Variants of a minibinder against the Clp R domain of rice ClpD2

The starting design was a 77-residue helical minibinder, modelled with its third and fourth helices against the Clp R domain of the chloroplast chaperone ClpD2 from Oryza sativa subsp. japonica.

Target sequence: AVVFSQREARGMGDETVAPHHLLLGLVAEDRSPLGFLASGVRVERAREACRAAVGKEGLAQAPVGLATDVPFSGASKRVFEAAVEFSRNMGCNFISPEHIALGLFNLNDPTTNNVLKSLGVDSSQLAKQALTRVQGE

Starting design: QSEPMRRWLEVKEAYKNGEMEKVVKKYSMKEVRAVIRLANIDLVEAPKKDRPAAVDFFLEVMIVGLKVLAEKEAAAQ

Backbone model:
């Protein structure tokens, strides 16, 4: 999620990694057959929704290279703090993409919520799928 | 101390000195992956009062470590 979210922020011409870039990173990372926590959402559709939500419709993906110099916003750092809390509460000693997703949904970020709504997906169902993956692993 | 633990101690010192990329780029791919794994564990194990600082450290390790891995993979192609 970290590298993918930096690439998505840079691809949109943004100066920080926001929670909605973490969302794109999670979507891009989920290579399972159904994709993005079993919702069927792929990164291309998610990018379009994200651009629309922030008023950047039609923005071409910028060449990103090794996009590792984009700092994380305070809101994005709180997603990681929440992910730690989820991990500890579930008895883990590491954070996984599923823990980050749970932290992201828990943040209740307006832009992220708008993106999910436009994609027709319910964050509570995504959270349920994330919990299933952690418990079934 | 194991070799991954020695590298981990070096990473902690490099963070304090602002030398993370300089130090990490000298590691093998296996060593970088081990440091990334240890950073994840360190983040979760950190006391709650220190969690914001632990997130900052974790993110720098991840950013630098993944950058170094990508550069080494490209050089190997």
């Amino acid at each position: 999620a970290v590298v993918f979210s930096q690439r998505e922020a840079r691809g949109m011409g943004d100066e920080t990694v926001a929670p909605h870039h973490l969302l794109l990173g999670l979507v891009a990372e989920d290579r399972s057959p159904l994709g993005f926590l079993a919702s069927g959402v792929r990164v291309e559709r998610a990018r379009e929704a994200c651009r629309a939500a922030v008023g950047k419709e039609g923005l071409a993906q910028a060449p990103v290279g090794l996009a590792t110099d984009v700092p994380f916003s305070g809101a994005s750092k709180r997603v990681f703090e929440a992910a730690v809390e989820f991990s500890r509460n579930m008895g883990c000693n590491f954070i996984s993409p599923e823990h980050i997703a749970l932290g992201l949904f828990n943040l209740n970020d307006p832009t992220t919520n708008n993106v999910l709504k436009s994609l027709g997906v319910d964050s509570s169902q995504l959270a349920k799928q994330a919990l299933t993956r952690v418990q079934g692993e | 101390q194991s070799e991954p633990m020695r590298r981990w101690l070096e990473v902690k010192e490099a963070y304090k000195n602002g030398e993370m990329e300089k130090v990490v780029k000298k590691y093998s791919m296996k060593e970088v992956r081990a440091v990334i794994r240890l950073a994840n564990i360190d983040l979760v194990e950190a006391p709650k009062k220190d969690r914001p600082a632990a997130v900052d450290f974790f993110l720098e390790v991840m950013i630098v470590g993944l950058k170094v891995l990508a550069e080494k993979e490209a050089a190997a192609q």

On binder helix 3, Asn40, Leu43 and Val44 lay against the target's helical Val84 and Arg88 and its loop from Asn93 to Ile95. Helix 4 followed the target helix from Glu85 to Lys77, forming salt bridges to both and covering Phe80. It then reached target Phe72, Thr68 and Leu66 in a loop, and Val2, Val3 and Gln6 near the N-terminus.

All structures and binding effects here are model predictions, and experiments might show something different. Each trial was compared with the template, the best design up to that point.

1. With I41H and L43Y together, the starting design was predicted to bind far more weakly. Binder His41 formed a hydrogen bond to the backbone of target Asn93, a residue Ile41 had only grazed. Tyr43 kept the leucine's contacts with target Val84 and Ile95 and added Phe80 and a hydrogen bond to the Glu81 backbone. However, binder Val44, Arg51 and Val55 each lost some packing. The larger rings may have disturbed their neighbours, though neither edit was tested alone.

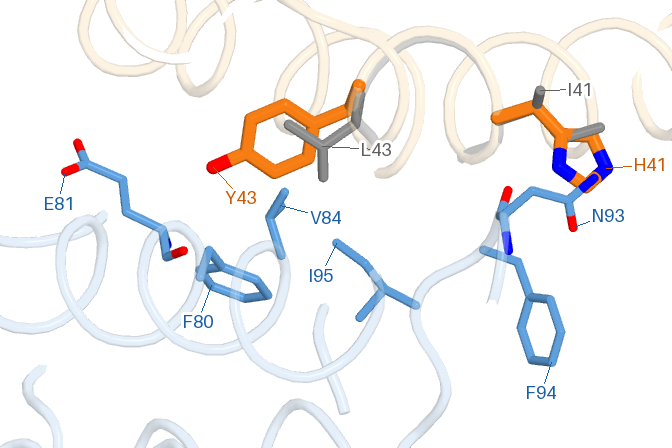
I41H and L43Y near target Phe80, Val84, Asn93 and Ile95, with old side chains in gray, new ones in orange and target residues in blue. Only one of the repeated predictions is pictured each time, with dashes for its possible hydrogen bonds; the text goes by what most predictions agree on, which may be fewer bonds.

2. I63T left predicted affinity about the same, and the template was kept. On binder helix 4, Ile63 had rested against target Gln6, Thr68 and Phe72. The smaller threonine gave up Phe72 and hydrogen-bonded to Gln6, while target Ile95 lost binder Leu43 and Phe58 but gained Val44. The new bond may have offset the lost packing.

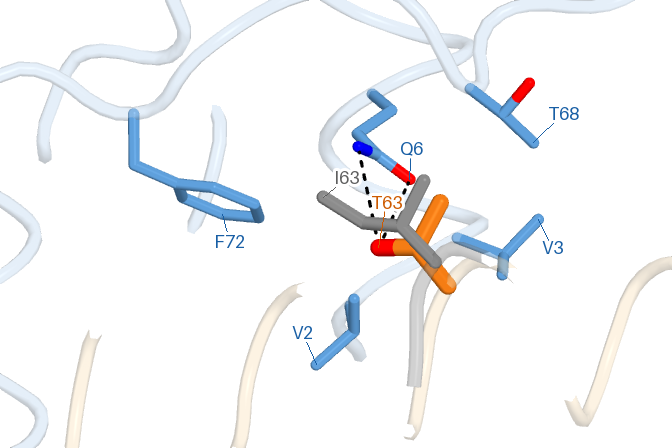
I63T beside target Gln6, Thr68 and Phe72.

3. V44D lowered predicted affinity. Binder Val44 had touched target Arg88, Asn93 and Phe94, with a hydrogen bond from its backbone to Arg88. Aspartate stayed against the loop and bonded to target Ser87, but lost Arg88 despite their opposite charges. A carboxylate may be costly to shield from water at this partly nonpolar site.

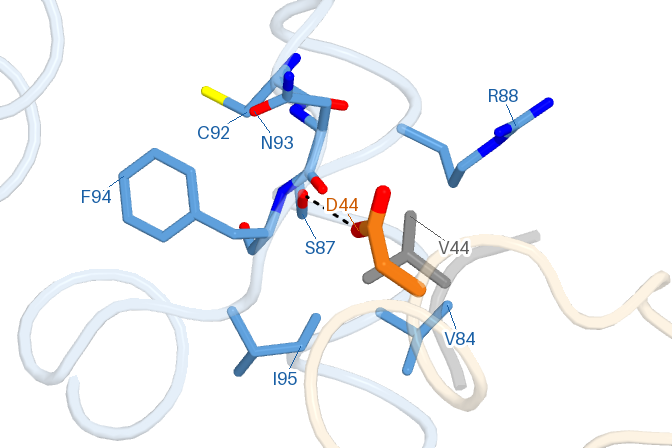
V44D among target Ser87, Arg88, Asn93 and Phe94.

4. R51E made the design far less likely to bind, by the model. Binder Arg51, early in helix 4, had lain against target Glu81 and Val84 and formed a salt bridge with Glu85. The variant could not be placed reliably, so its contacts were unknown. Repulsion between the new glutamate and the two target glutamates was a plausible cause.

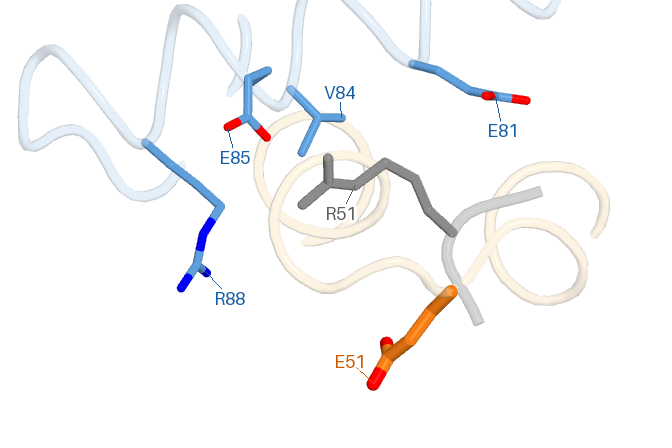
R51E laid onto the template's pose, near target Glu81, Val84, Glu85 and Arg88.

5. Combining R51K with I63N gave much lower predicted affinity. Binder Lys51 preserved the salt bridge to target Glu85 but not the packing against Glu81 and Val84, and Asn63 traded the isoleucine's packing for a hydrogen bond to target Gln6. Helix 3 also lost its hydrogen bonds to target Ile95 and Arg88. Keeping the charge was not enough in this pair, although either edit could have caused the decline.

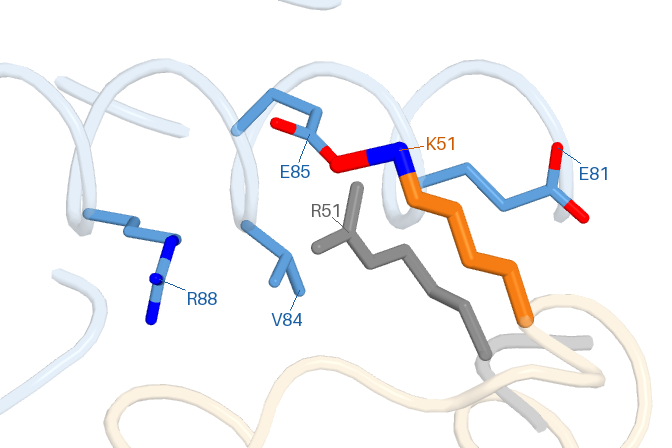
R51K with target Glu81, Val84 and Glu85.

6. The variant carrying V55Q and I63H was much less likely to bind, by the model. Binder Val55 had nestled among target Lys77, Phe80 and Glu81, and Ile63 had reached Phe72. No dependable pose emerged. Larger, more polar side chains may have fitted poorly near these target rings, but their effects could not be separated.

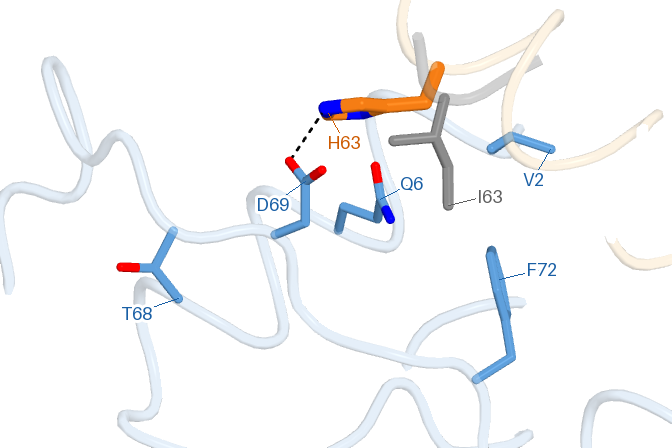
I63H near target Gln6, Thr68 and Phe72.

7. N40S with I41L was predicted to bind more weakly. Binder Ser40 kept the hydrogen bond to the backbone of target Ile95 but lost the asparagine's packing against Phe94 and Ile95. Leu41 made fuller contact with target Asn93, while binder Leu43 and Phe58 came away from Ile95. Looser packing around that residue may explain the pair's result.

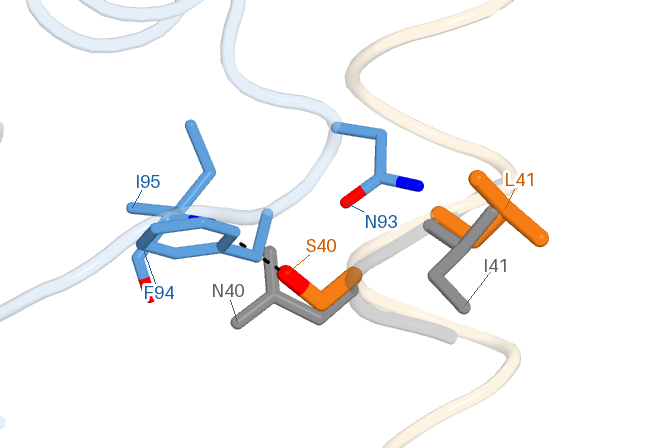
N40S and I41L against target Asn93, Phe94 and Ile95.

8. With R51K and F58Y, predicted affinity was far lower. Binder Arg51 had paired with target Glu85, and Phe58 had touched target Phe80 and Ile95, but neither replacement held a lasting contact. The binder shifted, and its Asn40 left the target loop for Val84. Both trials containing Lys51 fared badly, though each included a second edit.

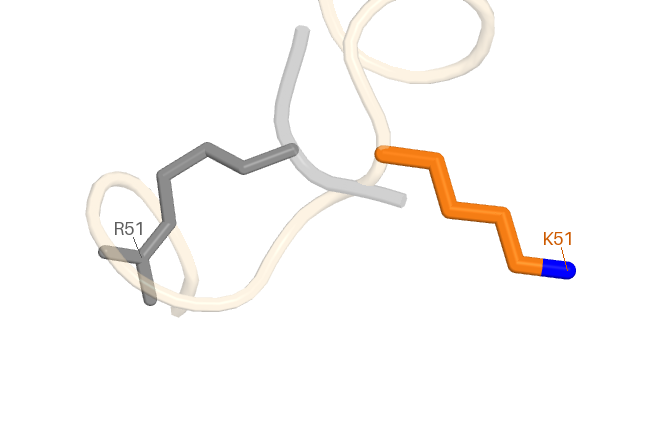
R51K with the old binder laid onto the new pose and no target residue near enough to draw.

9. Q1M with I63T was predicted to bind more tightly, and this variant became the template. Binder position 1, in a loop, had no lasting target contact before or after. Thr63 again hydrogen-bonded to target Gln6 in place of the isoleucine's broader packing. Since I63T alone had changed little, Met1 or the combination may have mattered, but the contacts did not show how.

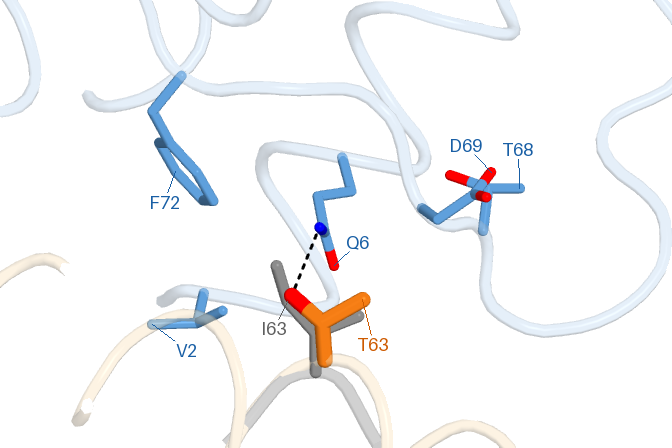
I63T with target Val2, Gln6, Thr68 and Phe72.

10. L66R raised predicted affinity and was carried forward. Late in binder helix 4, arginine lay against target Val3 as leucine had, and binder Leu59 gained a contact with target Val2. Arginine can pack through its carbon chain while leaving its charge in water, which may have suited this edge of the interface. No new salt bridge appeared.

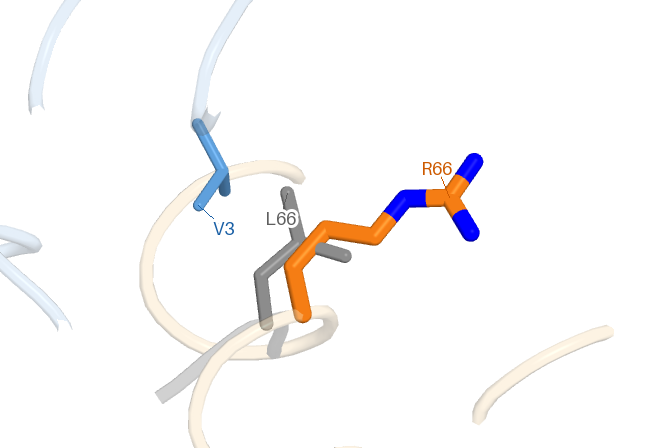
Binder L66R beside target Val3.

11. T63Q made no appreciable difference to predicted affinity and was not kept. In the current template, binder Thr63 bonded to target Gln6 and touched Thr68, whereas the longer glutamine reached Asp69. Binder Lys67 moved from target Thr68 to Ala67. The two arrangements were apparently of similar value.

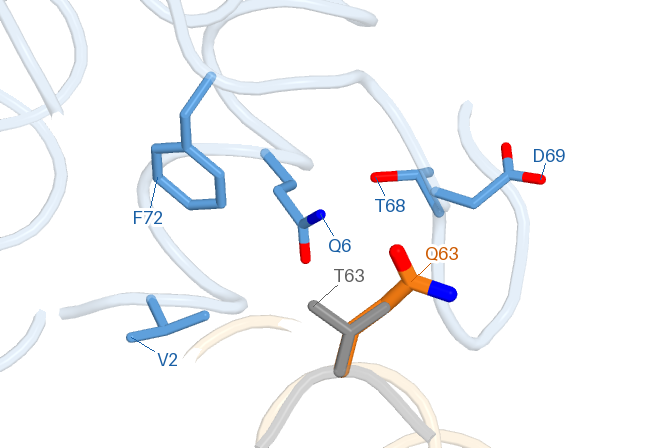
T63Q near target Gln6, Thr68 and Asp69.

12. The L43M variant was predicted to bind about as tightly as the template, which stayed in place. Methionine touched target Val84 and Ile95 just as leucine had. Binder Val44 gained a contact with Val84, while Val55 and Phe58 lost packing. A flexible hydrophobic side chain of similar size thus seemed acceptable here.

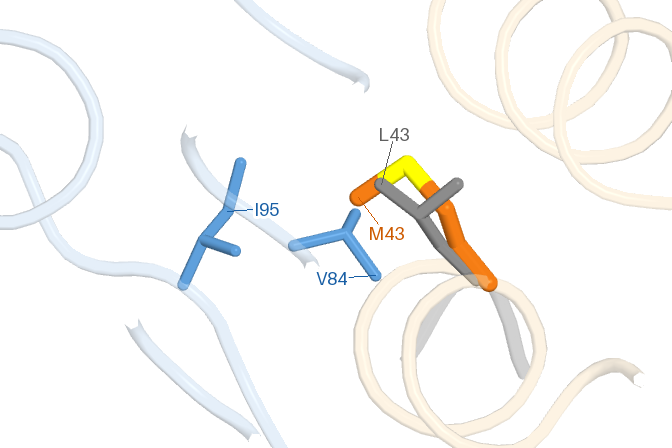
L43M against target Val84 and Ile95.

13. N40T gave far lower predicted affinity. Binder Asn40 had fitted against target Phe94 and Ile95 and bonded to the Ile95 backbone, but threonine only brushed them and made no such bond. Binder Phe58 also lost target Phe80 and Ile95, and Val44 lost its packing against Arg88. The short, branched side chain probably could not position its hydroxyl for the bond.

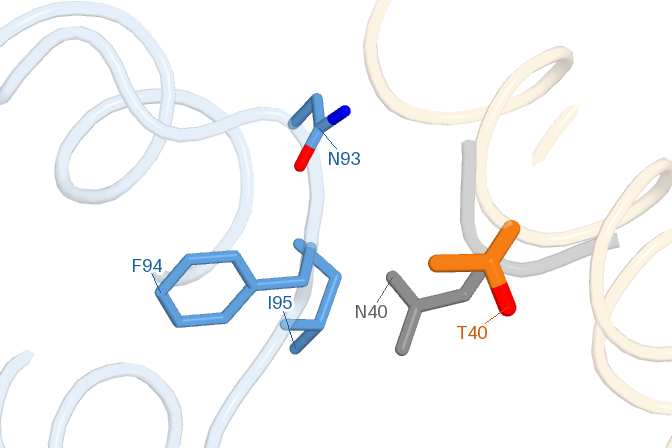
N40T beside target Asn93, Phe94 and Ile95.

14. After V55Y, the design was far less likely to bind, by the model. Binder Val55 had sat directly against the target helix at Lys77, Phe80 and Glu81, and the tyrosine variant had no trustworthy placement. The space may admit only a compact side chain, which would also fit the result with glutamine in trial 6.

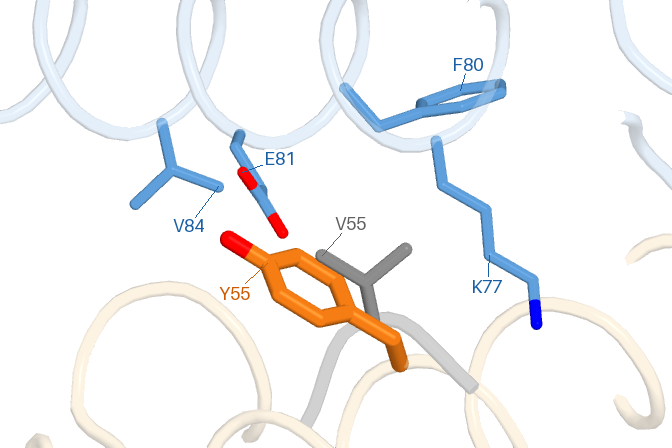
V55Y with target Lys77, Phe80, Glu81 and Val84.

15. The N40L variant was predicted to bind much more weakly. Leucine is close to asparagine in size and still touched target Ile95, but it lost Phe94, and its side chain cannot form hydrogen bonds. Binder Val44 and Phe58 lost the same packing as with N40T. Together with the serine and threonine variants, this suggested that the site needed both the amide's bond and its packing.

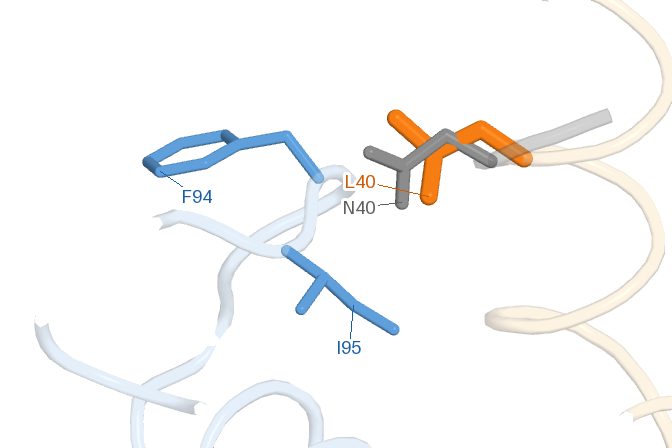
N40L against target Phe94 and Ile95.

16. K48E with R66Y left predicted affinity essentially unchanged, and neither edit was kept. Binder position 48, on helix 4, made no lasting target contact with either charge. Tyr66 touched target Val3 as arginine had, while binder Thr63 lost target Gln6 and Thr68. As in trial 11, those threonine contacts seemed dispensable, although opposing effects could have cancelled.

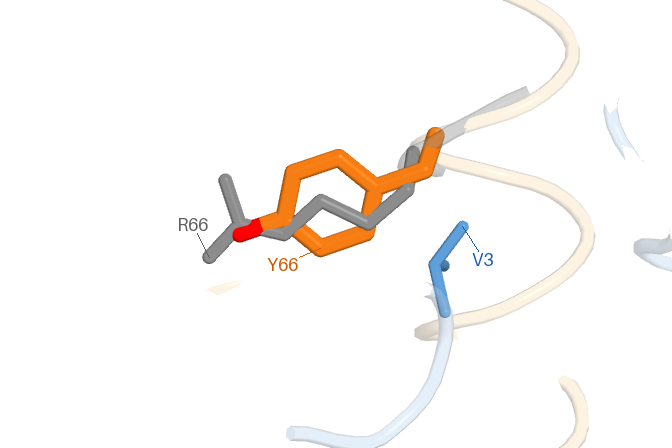
Binder R66Y beside target Val3.

17. R66L with K67Q lowered predicted affinity. Binder Leu66 still touched target Val3, while Gln67 replaced the lysine's packing against target Leu66 and Thr68 with a hydrogen bond to Thr68. Undoing the favourable edit of trial 10 could have accounted for the decline, so the effect of K67Q remained uncertain.

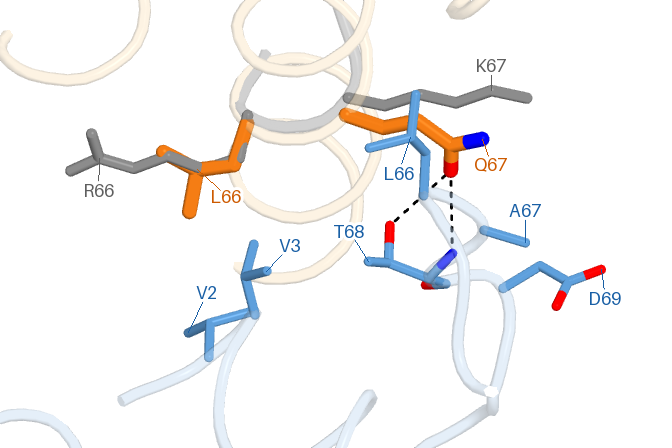
Binder R66L and K67Q near target Val3, Leu66 and Thr68.

18. With M62Q, the design was predicted to bind more tightly and became the template. On binder helix 4, glutamine lay against target Val2 just as methionine had. A polar tip may have suited a partly exposed position, but no change in contacts explained the gain.

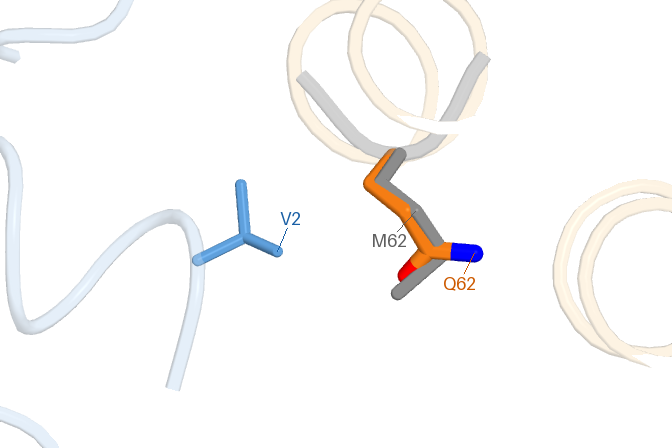
M62Q beside target Val2.

The best design overall came from trial 18. It carried Q1M, M62Q, I63T and L66R, its predicted affinity was far higher than the starting design's, and its interface was modelled with confidence.

Final design: MSEPMRRWLEVKEAYKNGEMEKVVKKYSMKEVRAVIRLANIDLVEAPKKDRPAAVDFFLEVQTVGRKVLAEKEAAAQ

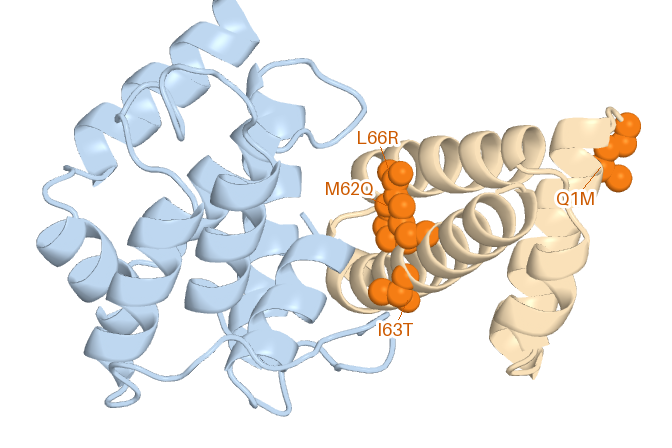
The whole final complex, with the target in pale blue, the binder in pale orange and the side chains that differ from the start as orange spheres.

The predictions favoured a binder that held both the target's Asn93 to Ile95 loop and its Lys77 to Arg88 helix. On binder helix 3, that meant asparagine at 40 to bond with the target backbone, leucine or methionine at 43, and valine rather than aspartate at 44. On helix 4, it meant arginine at 51 facing target Glu85 and a compact hydrophobic residue at 55. Binder Phe58 and Leu59 covered target Phe80, and Asp56 paired with target Lys77, though none of these three was edited alone.

The far end of helix 4 allowed more variety. There the predictions favoured glutamine over methionine at 62 and arginine over leucine at 66, and accepted isoleucine, threonine or glutamine at 63. They argued against replacing binder Asn40, putting an acid at 44 or 51, or adding bulk at 55. Tyrosine at 43 or 58 and lysine at 51 also looked unfavourable, but only on the evidence of paired edits.